Q: The target is DNA-directed RNA polymerase subunit epsilon from Lactobacillales: MIYKVYYQETKERNPQRETTQSLYLEAETEVAARTLVEDNTDHNIEFIEPLEGNFLDYEQKNPEYHLTEFNK

The starting design is an 81-residue minibinder: SLRRELRRRIREAEELIEELRRLPDEPGSTGERRLLIDFIEELIEEIRRGEYSPEEAISRLKNLIRDAKNAIARIEAVLAQ

Structure prediction before any mutation:
């Protein structure tokens, strides 16, 4: 399953749209996706959701789309 | 005036919050929708507490308004497929 993870690289007192970033990763469950991000980064996770169907297709049309892979 | 423009931008942002809330709660649309609502609400509260000059508040509102409009258009286009 592909998950979209919304995060910030540091904790912000006044987070803004410009400081929220997204990554895409493949995992078997949402819990597994969260664990991968928490084990490999210092990101502050704001939200995780599965990405499939027409919404996945839309995201993949962006030439900057890529799956994040953690090299462990 | 800057104060009149600021009030107009706050009202526009509040209207976009309501539009975002009325969108269907579907996987792939929920994260951006919820985060945009949270960001706009927090910005309005910060503005009301006086945390920004009018110029800075207008600039921040314009950026979030643009992001919200783009997100609504995207979500509506995908849902129409």
């Amino acid at each position: 399953m592909i998950y979209k993870v919304y995060y910030q690289e540091t904790k912000e007192r006044n987070p803004q749209r410009e400081t929220t970033q997204s990554l895409y990763l493949e995992a078997e469950t949402e819990v597994a996706a969260r664990t991968l991000v928490e084990d490999n980064t210092d990101h502050n996770i704001e939200f995780i959701e599965p990405l499939e169907g027409n919404f996945l297709d839309y995201e993949q049309k962006n030439p900057e789309y890529h799956l994040t892979e953690f090299n462990k | 005036s800057l104060r009149r423009e600021l009030r107009r931008r706050i009202r526009e942002a509040e209207e976009l919050i309501e539009e975002l809330r009325r969108l269907p709660d579907e996987p792939g649309s929920t994260g951006e929708r919820r985060l945009l609502i949270d960001f706009i609400e927090e910005l309005i509260e910060e503005i009301r507490r006086g945390e920004y000059s009018p110029e800075e508040a207008i600039s921040r509102l314009k950026n979030l308004i643009r992001d919200a409009k783009n997100a609504i258009a995207r979500i509506e286009a995908v849902l129409a497929q």

How does it sit?

A: The binder's helix 2 lies across the target's strand residues Tyr6, Glu46 and Phe47 and reaches Pro15, Gln16 and Arg17. Around the start of that helix, backbone hydrogen bonds tie it to target Glu49. Binder helix 3 meets target Arg17, Asn54, Phe55 and Tyr58. All structures and binding outcomes here are computed, not measured.

Q: What about changing binder threonine 30 to tryptophan and arginine 74 to methionine?

A: Thr30 touches target Phe47 and has a backbone bond to Glu49; Arg74 rests on target Tyr58. The modelled interface improves, and both substitutions carry forward. Trp30 adds packing against target Glu49 and Pro50, while Met74 stays on Tyr58. The broad ring plausibly covers more surface, though the two effects are not separated.

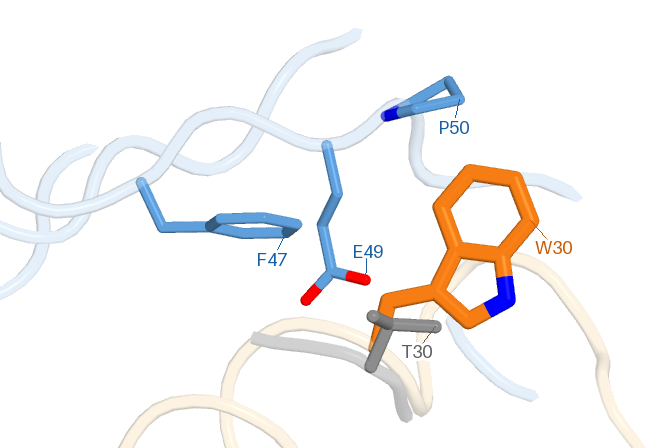
Threonine 30 to tryptophan, with the old side chain gray, the new one orange, and target Phe47, Glu49 and Pro50 blue. Dashes in these pictures mark polar contacts in a single prediction; the text counts only contacts that most of the models share.

Q: And leucine 35 to isoleucine?

A: Leu35 sits against target Tyr6 and Glu46. This design is expected to be a stronger binder and becomes the best design so far. Ile35 also reaches target Phe47, so branching nearer the backbone probably fits these strands better.

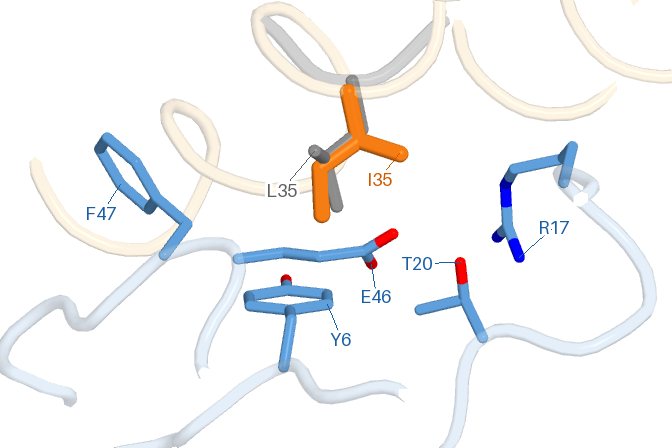
Leucine 35 to isoleucine, beside target Tyr6, Glu46 and Phe47.

Q: What does phenylalanine 39 to tyrosine do?

A: Phe39 lies on target Pro15, Gln16 and Arg17. The prediction is about the same, so phenylalanine stays. Tyr39 keeps that packing and hydrogen-bonds to target Gln8 and Glu46, perhaps only repaying the cost of taking its hydroxyl out of water.

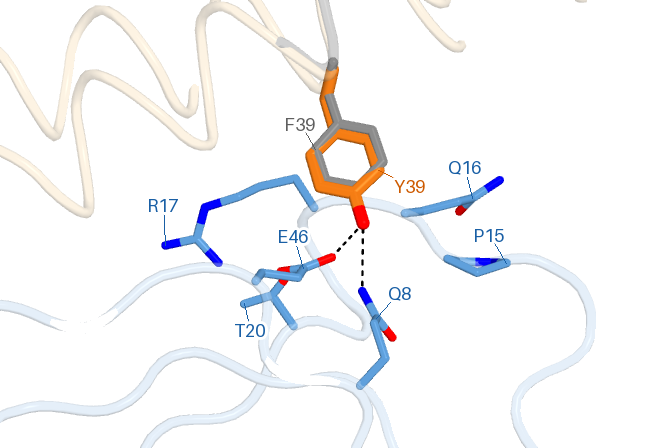
Phenylalanine 39 to tyrosine, near target Gln8, Pro15, Arg17 and Glu46.

Q: How about tryptophan 30 to histidine with phenylalanine 39 to aspartate?

A: Here Trp30 covers target Phe47 and Glu49, and Phe39 covers target Pro15 through Arg17. The calculation strongly disfavors the pair. His30 loses the Glu49 packing, and Asp39 only grazes target Arg17 and Glu18. Either smaller side chain could be responsible.

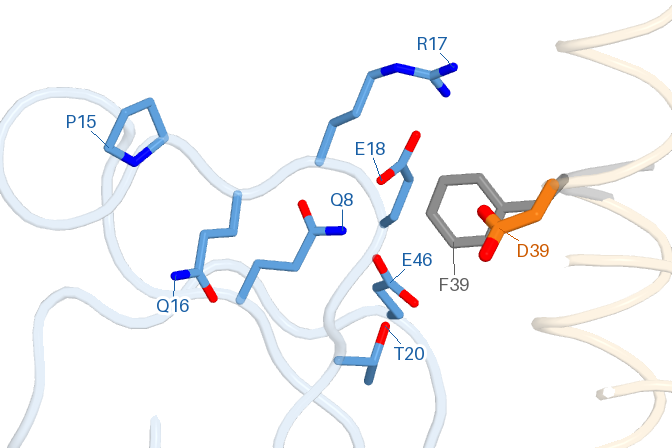
Phenylalanine 39 to aspartate, near target Pro15, Gln16, Arg17 and Glu18.

Q: Leucine 36 to lysine with aspartate 67 to glycine?

A: Leu36 leans on target Arg17, which Asp67 just brushes. The modelled interface deteriorates sharply. Neither replacement holds a contact, and binder Glu32 trades its salt bridge with Arg17 for one with target Lys4. Lysine may repel the arginine, and glycine may loosen helix 3.

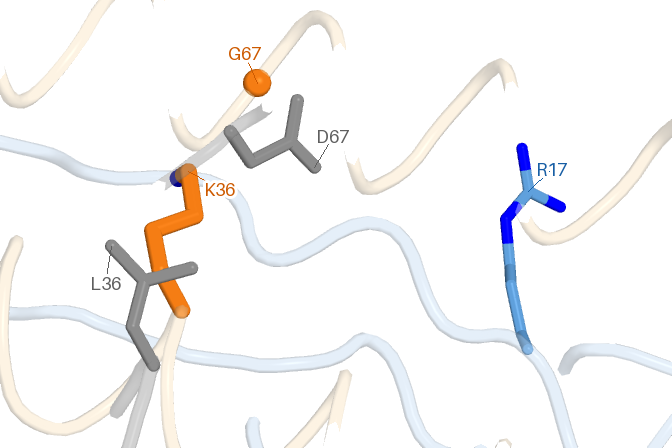
Leucine 36 to lysine and aspartate 67 to glycine, around target Arg17.

Q: What happens with methionine 74 to asparagine?

A: Met74 contacts target Tyr58. Predicted binding is essentially unchanged, and methionine remains. Asn74 hardly reaches the ring, which suggests that this contact contributes little.

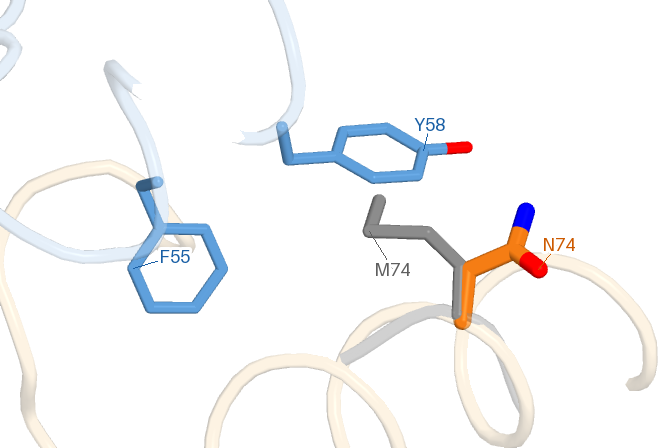
Methionine 74 to asparagine, beside target Phe55 and Tyr58.

Q: And glutamate 32 to lysine with leucine 79 to histidine?

A: Glu32 forms a salt bridge with target Arg17, and Leu79 touches target Phe55. A much weaker binder is expected. Lys32 lies against target Tyr6 but close to the positive Lys4, while His79 makes no lasting contact. Charge repulsion and lost packing could both contribute.

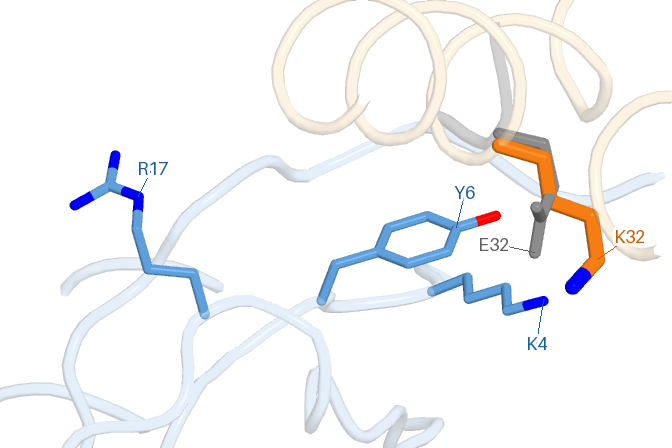
Glutamate 32 to lysine, among target Lys4, Tyr6 and Arg17.

Q: What about leucine 64 to tryptophan?

A: Leu64 sits against target Arg17. This design is heavily disfavored by the calculation. Trp64 finds no stable contact, and binder Glu32 and Leu36 lose their hold on Arg17 too. The bulky ring probably disrupts the arrangement around that arginine.

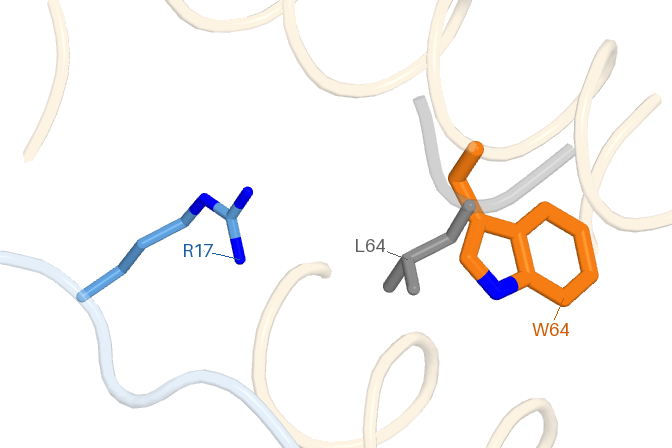
Leucine 64 to tryptophan, near target Arg17.

Q: Phenylalanine 39 to glutamine?

A: Phe39 spans target Pro15 through Arg17. The modelled interface deteriorates greatly. Gln39 merely skims target Thr20, and neighboring contacts with target Arg17 and Phe47 disappear. A flexible polar side chain apparently cannot replace the flat aromatic face.

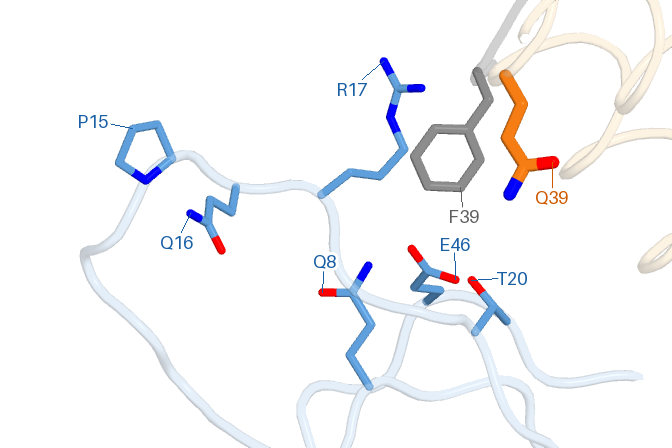
Phenylalanine 39 to glutamine, near target Pro15, Gln16, Arg17 and Thr20.

Q: How does isoleucine 35 to glutamate fare?

A: Ile35 nestles among target Tyr6, Glu46 and Phe47. The design is expected to be a far weaker binder, and it has no reliable placement on the target. Burying a negative charge beside Glu46 is a likely cause.

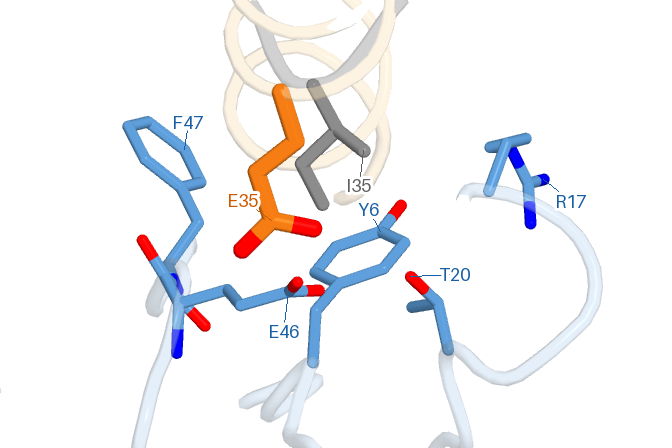
Isoleucine 35 to glutamate, overlaid on the earlier design's pose beside target Tyr6, Glu46 and Phe47.

Q: And isoleucine 35 to asparagine?

A: Ile35 starts from the same strand contacts. The calculation strongly disfavors this substitution too. Asn35 hydrogen-bonds to target Arg17 and Thr20 instead, which seems a poor exchange for nonpolar packing even without a charge.

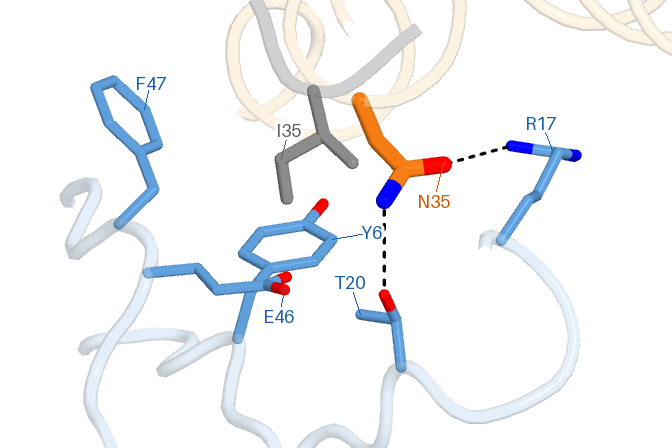
Isoleucine 35 to asparagine, among target Tyr6, Arg17, Thr20 and Phe47.

Q: What about serine 29 to phenylalanine with tryptophan 30 to threonine?

A: Ser29 touches target Phe55, and Trp30 covers target Phe47 and Glu49. The modelled interface deteriorates severely, leaving the binder's position uncertain. The starting design docks with Thr30, so crowding by Phe29 may add to the loss of tryptophan.

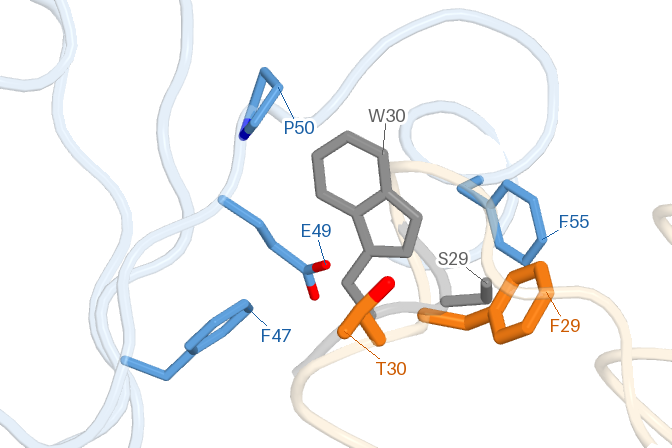
Serine 29 to phenylalanine and tryptophan 30 to threonine, near target Phe47, Glu49, Pro50 and Phe55.

Q: Serine 29 to threonine with methionine 74 to valine?

A: Ser29 meets target Phe55, and Met74 meets target Tyr58. The pair is favored by the calculation and gives the best design so far. Both contacts persist, and binder Pro27 now touches target Pro50. Small branched side chains may fit more snugly, but neither substitution can be credited alone.

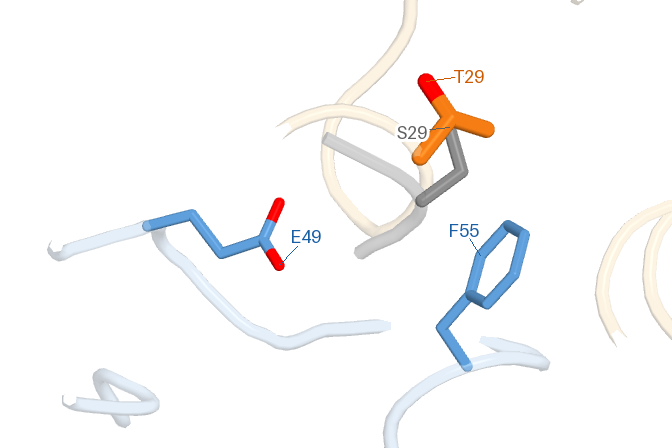
Serine 29 to threonine, beside target Glu49 and Phe55.

Q: And arginine 66 to tyrosine with isoleucine 75 to valine?

A: Arg66 makes a salt bridge with target Glu18, and Ile75 rests on target Phe55. This is expected to be a weaker binder. Tyr66 has no consistent partner, while Val75 still reaches Phe55. The missing charge pair or the smaller nonpolar surface could explain it.

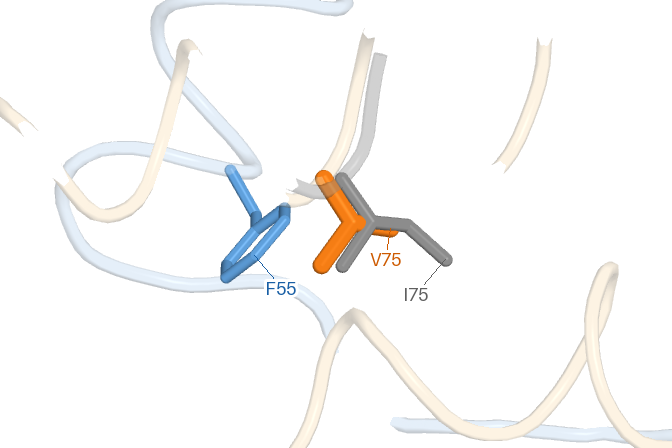
Isoleucine 75 to valine, beside target Phe55.

Q: What follows from arginine 34 to glutamine with phenylalanine 39 to isoleucine?

A: Arg34 lies along target Phe47, and Phe39 along target Pro15 through Arg17. The design is strongly disfavored by the calculation, with no dependable pose to inspect. Losing the ring at 39 is a plausible cause, though Gln34 may also matter.

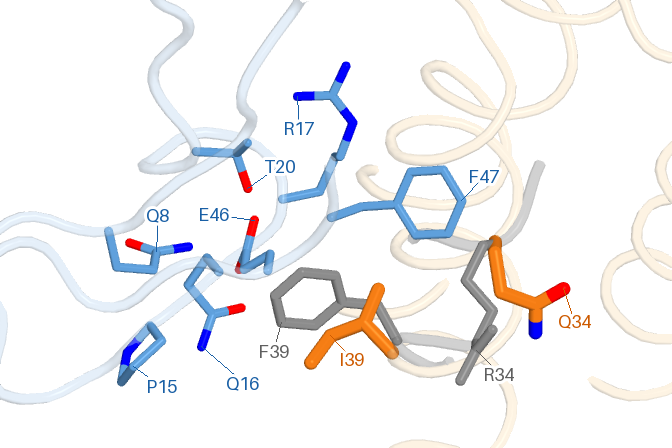
Arginine 34 to glutamine and phenylalanine 39 to isoleucine, overlaid on the earlier design's pose near target Pro15, Arg17 and Phe47.

Q: How about tryptophan 30 to tyrosine?

A: Trp30 now covers target Phe47, Glu49 and Pro50. The modelled interface deteriorates sharply. Tyr30 keeps the backbone bond to Glu49 but packs only against Phe47. This single substitution suggests that tryptophan's larger double ring matters, beyond simply being aromatic.

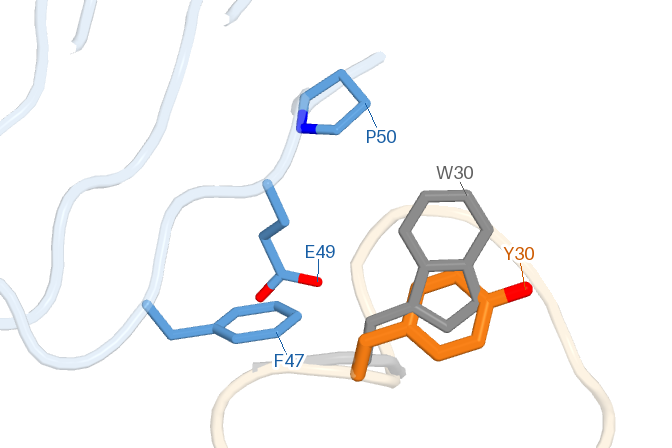
Tryptophan 30 to tyrosine, beside target Phe47, Glu49 and Pro50.

Q: Isoleucine 35 to leucine?

A: Ile35 touches target Tyr6, Glu46 and Phe47. The reversal is expected to give a weaker binder. Leu35 loses Phe47, supporting the idea that shape matters here even at equal size.

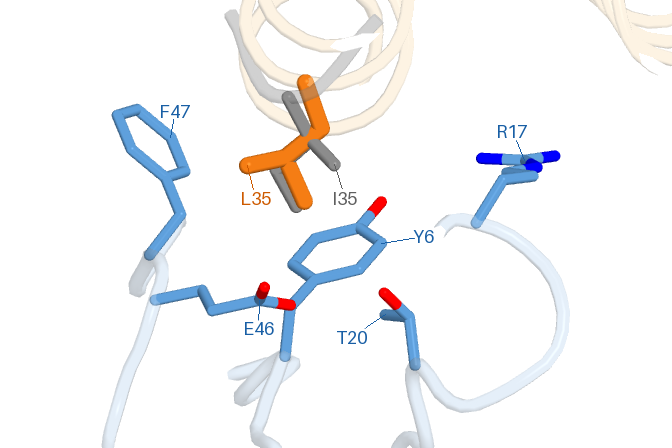
Isoleucine 35 to leucine, beside target Tyr6, Glu46 and Phe47.

Q: What about tryptophan 30 to isoleucine with glycine 31 to arginine?

A: Both original residues make backbone bonds to target Glu49, and Trp30 also covers target Phe47 and Pro50. The calculation heavily disfavors the pair and cannot place the binder with confidence. Isoleucine probably covers too little, and arginine may not fit where glycine sits.

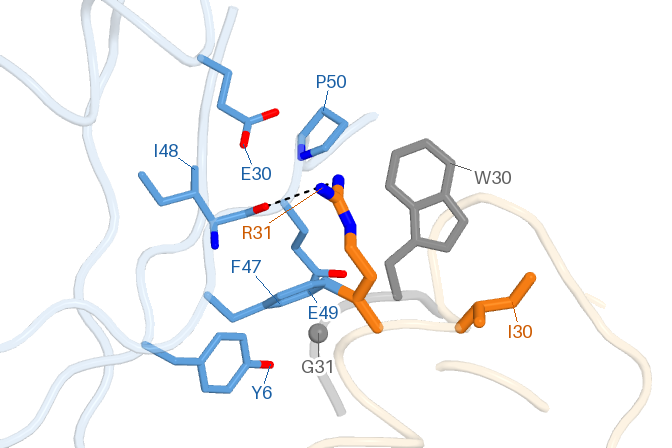
Tryptophan 30 to isoleucine and glycine 31 to arginine, near target Tyr6, Phe47, Glu49 and Pro50.

Q: And glycine 28 to glutamine with leucine 79 to glutamine?

A: Gly28, in a binder loop, has a backbone bond to target Glu49, and Leu79 contacts target Phe55. A much weaker binder is expected, and no trustworthy pose emerges. The loop may need glycine's flexibility, or Phe55 a nonpolar partner.

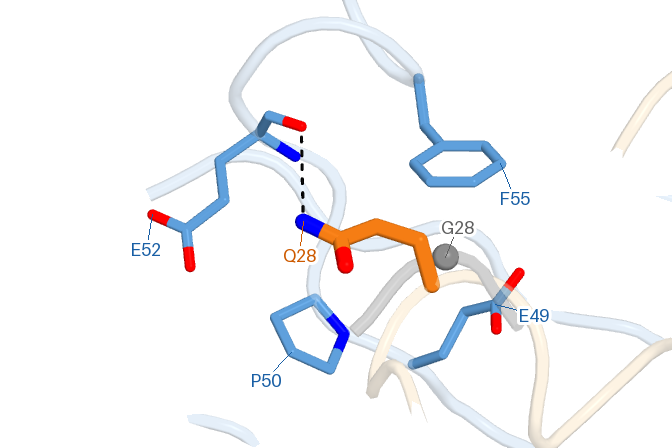
Glycine 28 to glutamine, near target Glu49, Pro50, Glu52 and Phe55.

Q: Which design is best overall?

A: It carries threonine 30 to tryptophan, leucine 35 to isoleucine, serine 29 to threonine and, by way of methionine, arginine 74 to valine. The calculation greatly favors it over the start and predicts its interface with confidence.

Its sequence is: SLRRELRRRIREAEELIEELRRLPDEPGTWGERRILIDFIEELIEEIRRGEYSPEEAISRLKNLIRDAKNAIAVIEAVLAQ

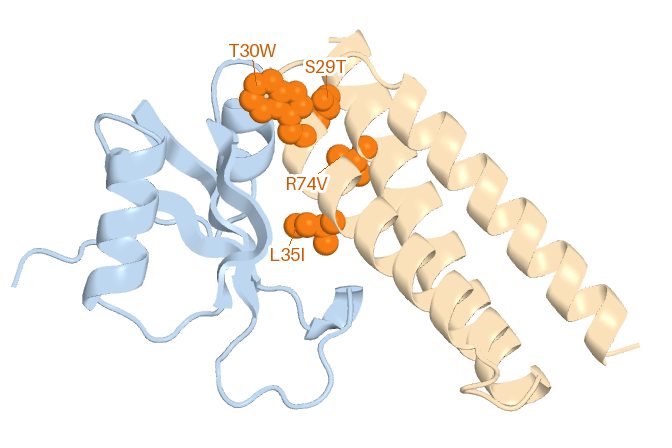
The whole final complex, with the target pale blue, the binder pale orange and side chains that differ from the start as orange spheres.

Q: What does this target want from a binder?

A: The predictions favor three anchors on binder helix 2: tryptophan at 30 over target Phe47, Glu49 and Pro50; isoleucine at 35 against target Tyr6, Glu46 and Phe47; and phenylalanine or tyrosine at 39 on target Pro15 through Arg17.

With less certainty, since the evidence comes mostly from paired substitutions, they favor keeping binder Gly28 and Gly31 beside target Glu49, and binder Glu32, Leu36 and Leu64 around target Arg17. Target Phe55 appears to suit a small side chain at binder position 29 and nonpolar ones at 75 and 79, while position 74 is tolerant.

They disfavor polar or charged side chains at 35, smaller ones at 30, loss of the ring at 39 and tryptophan's bulk at 64. In these models, new hydrogen bonds do not make up for lost packing.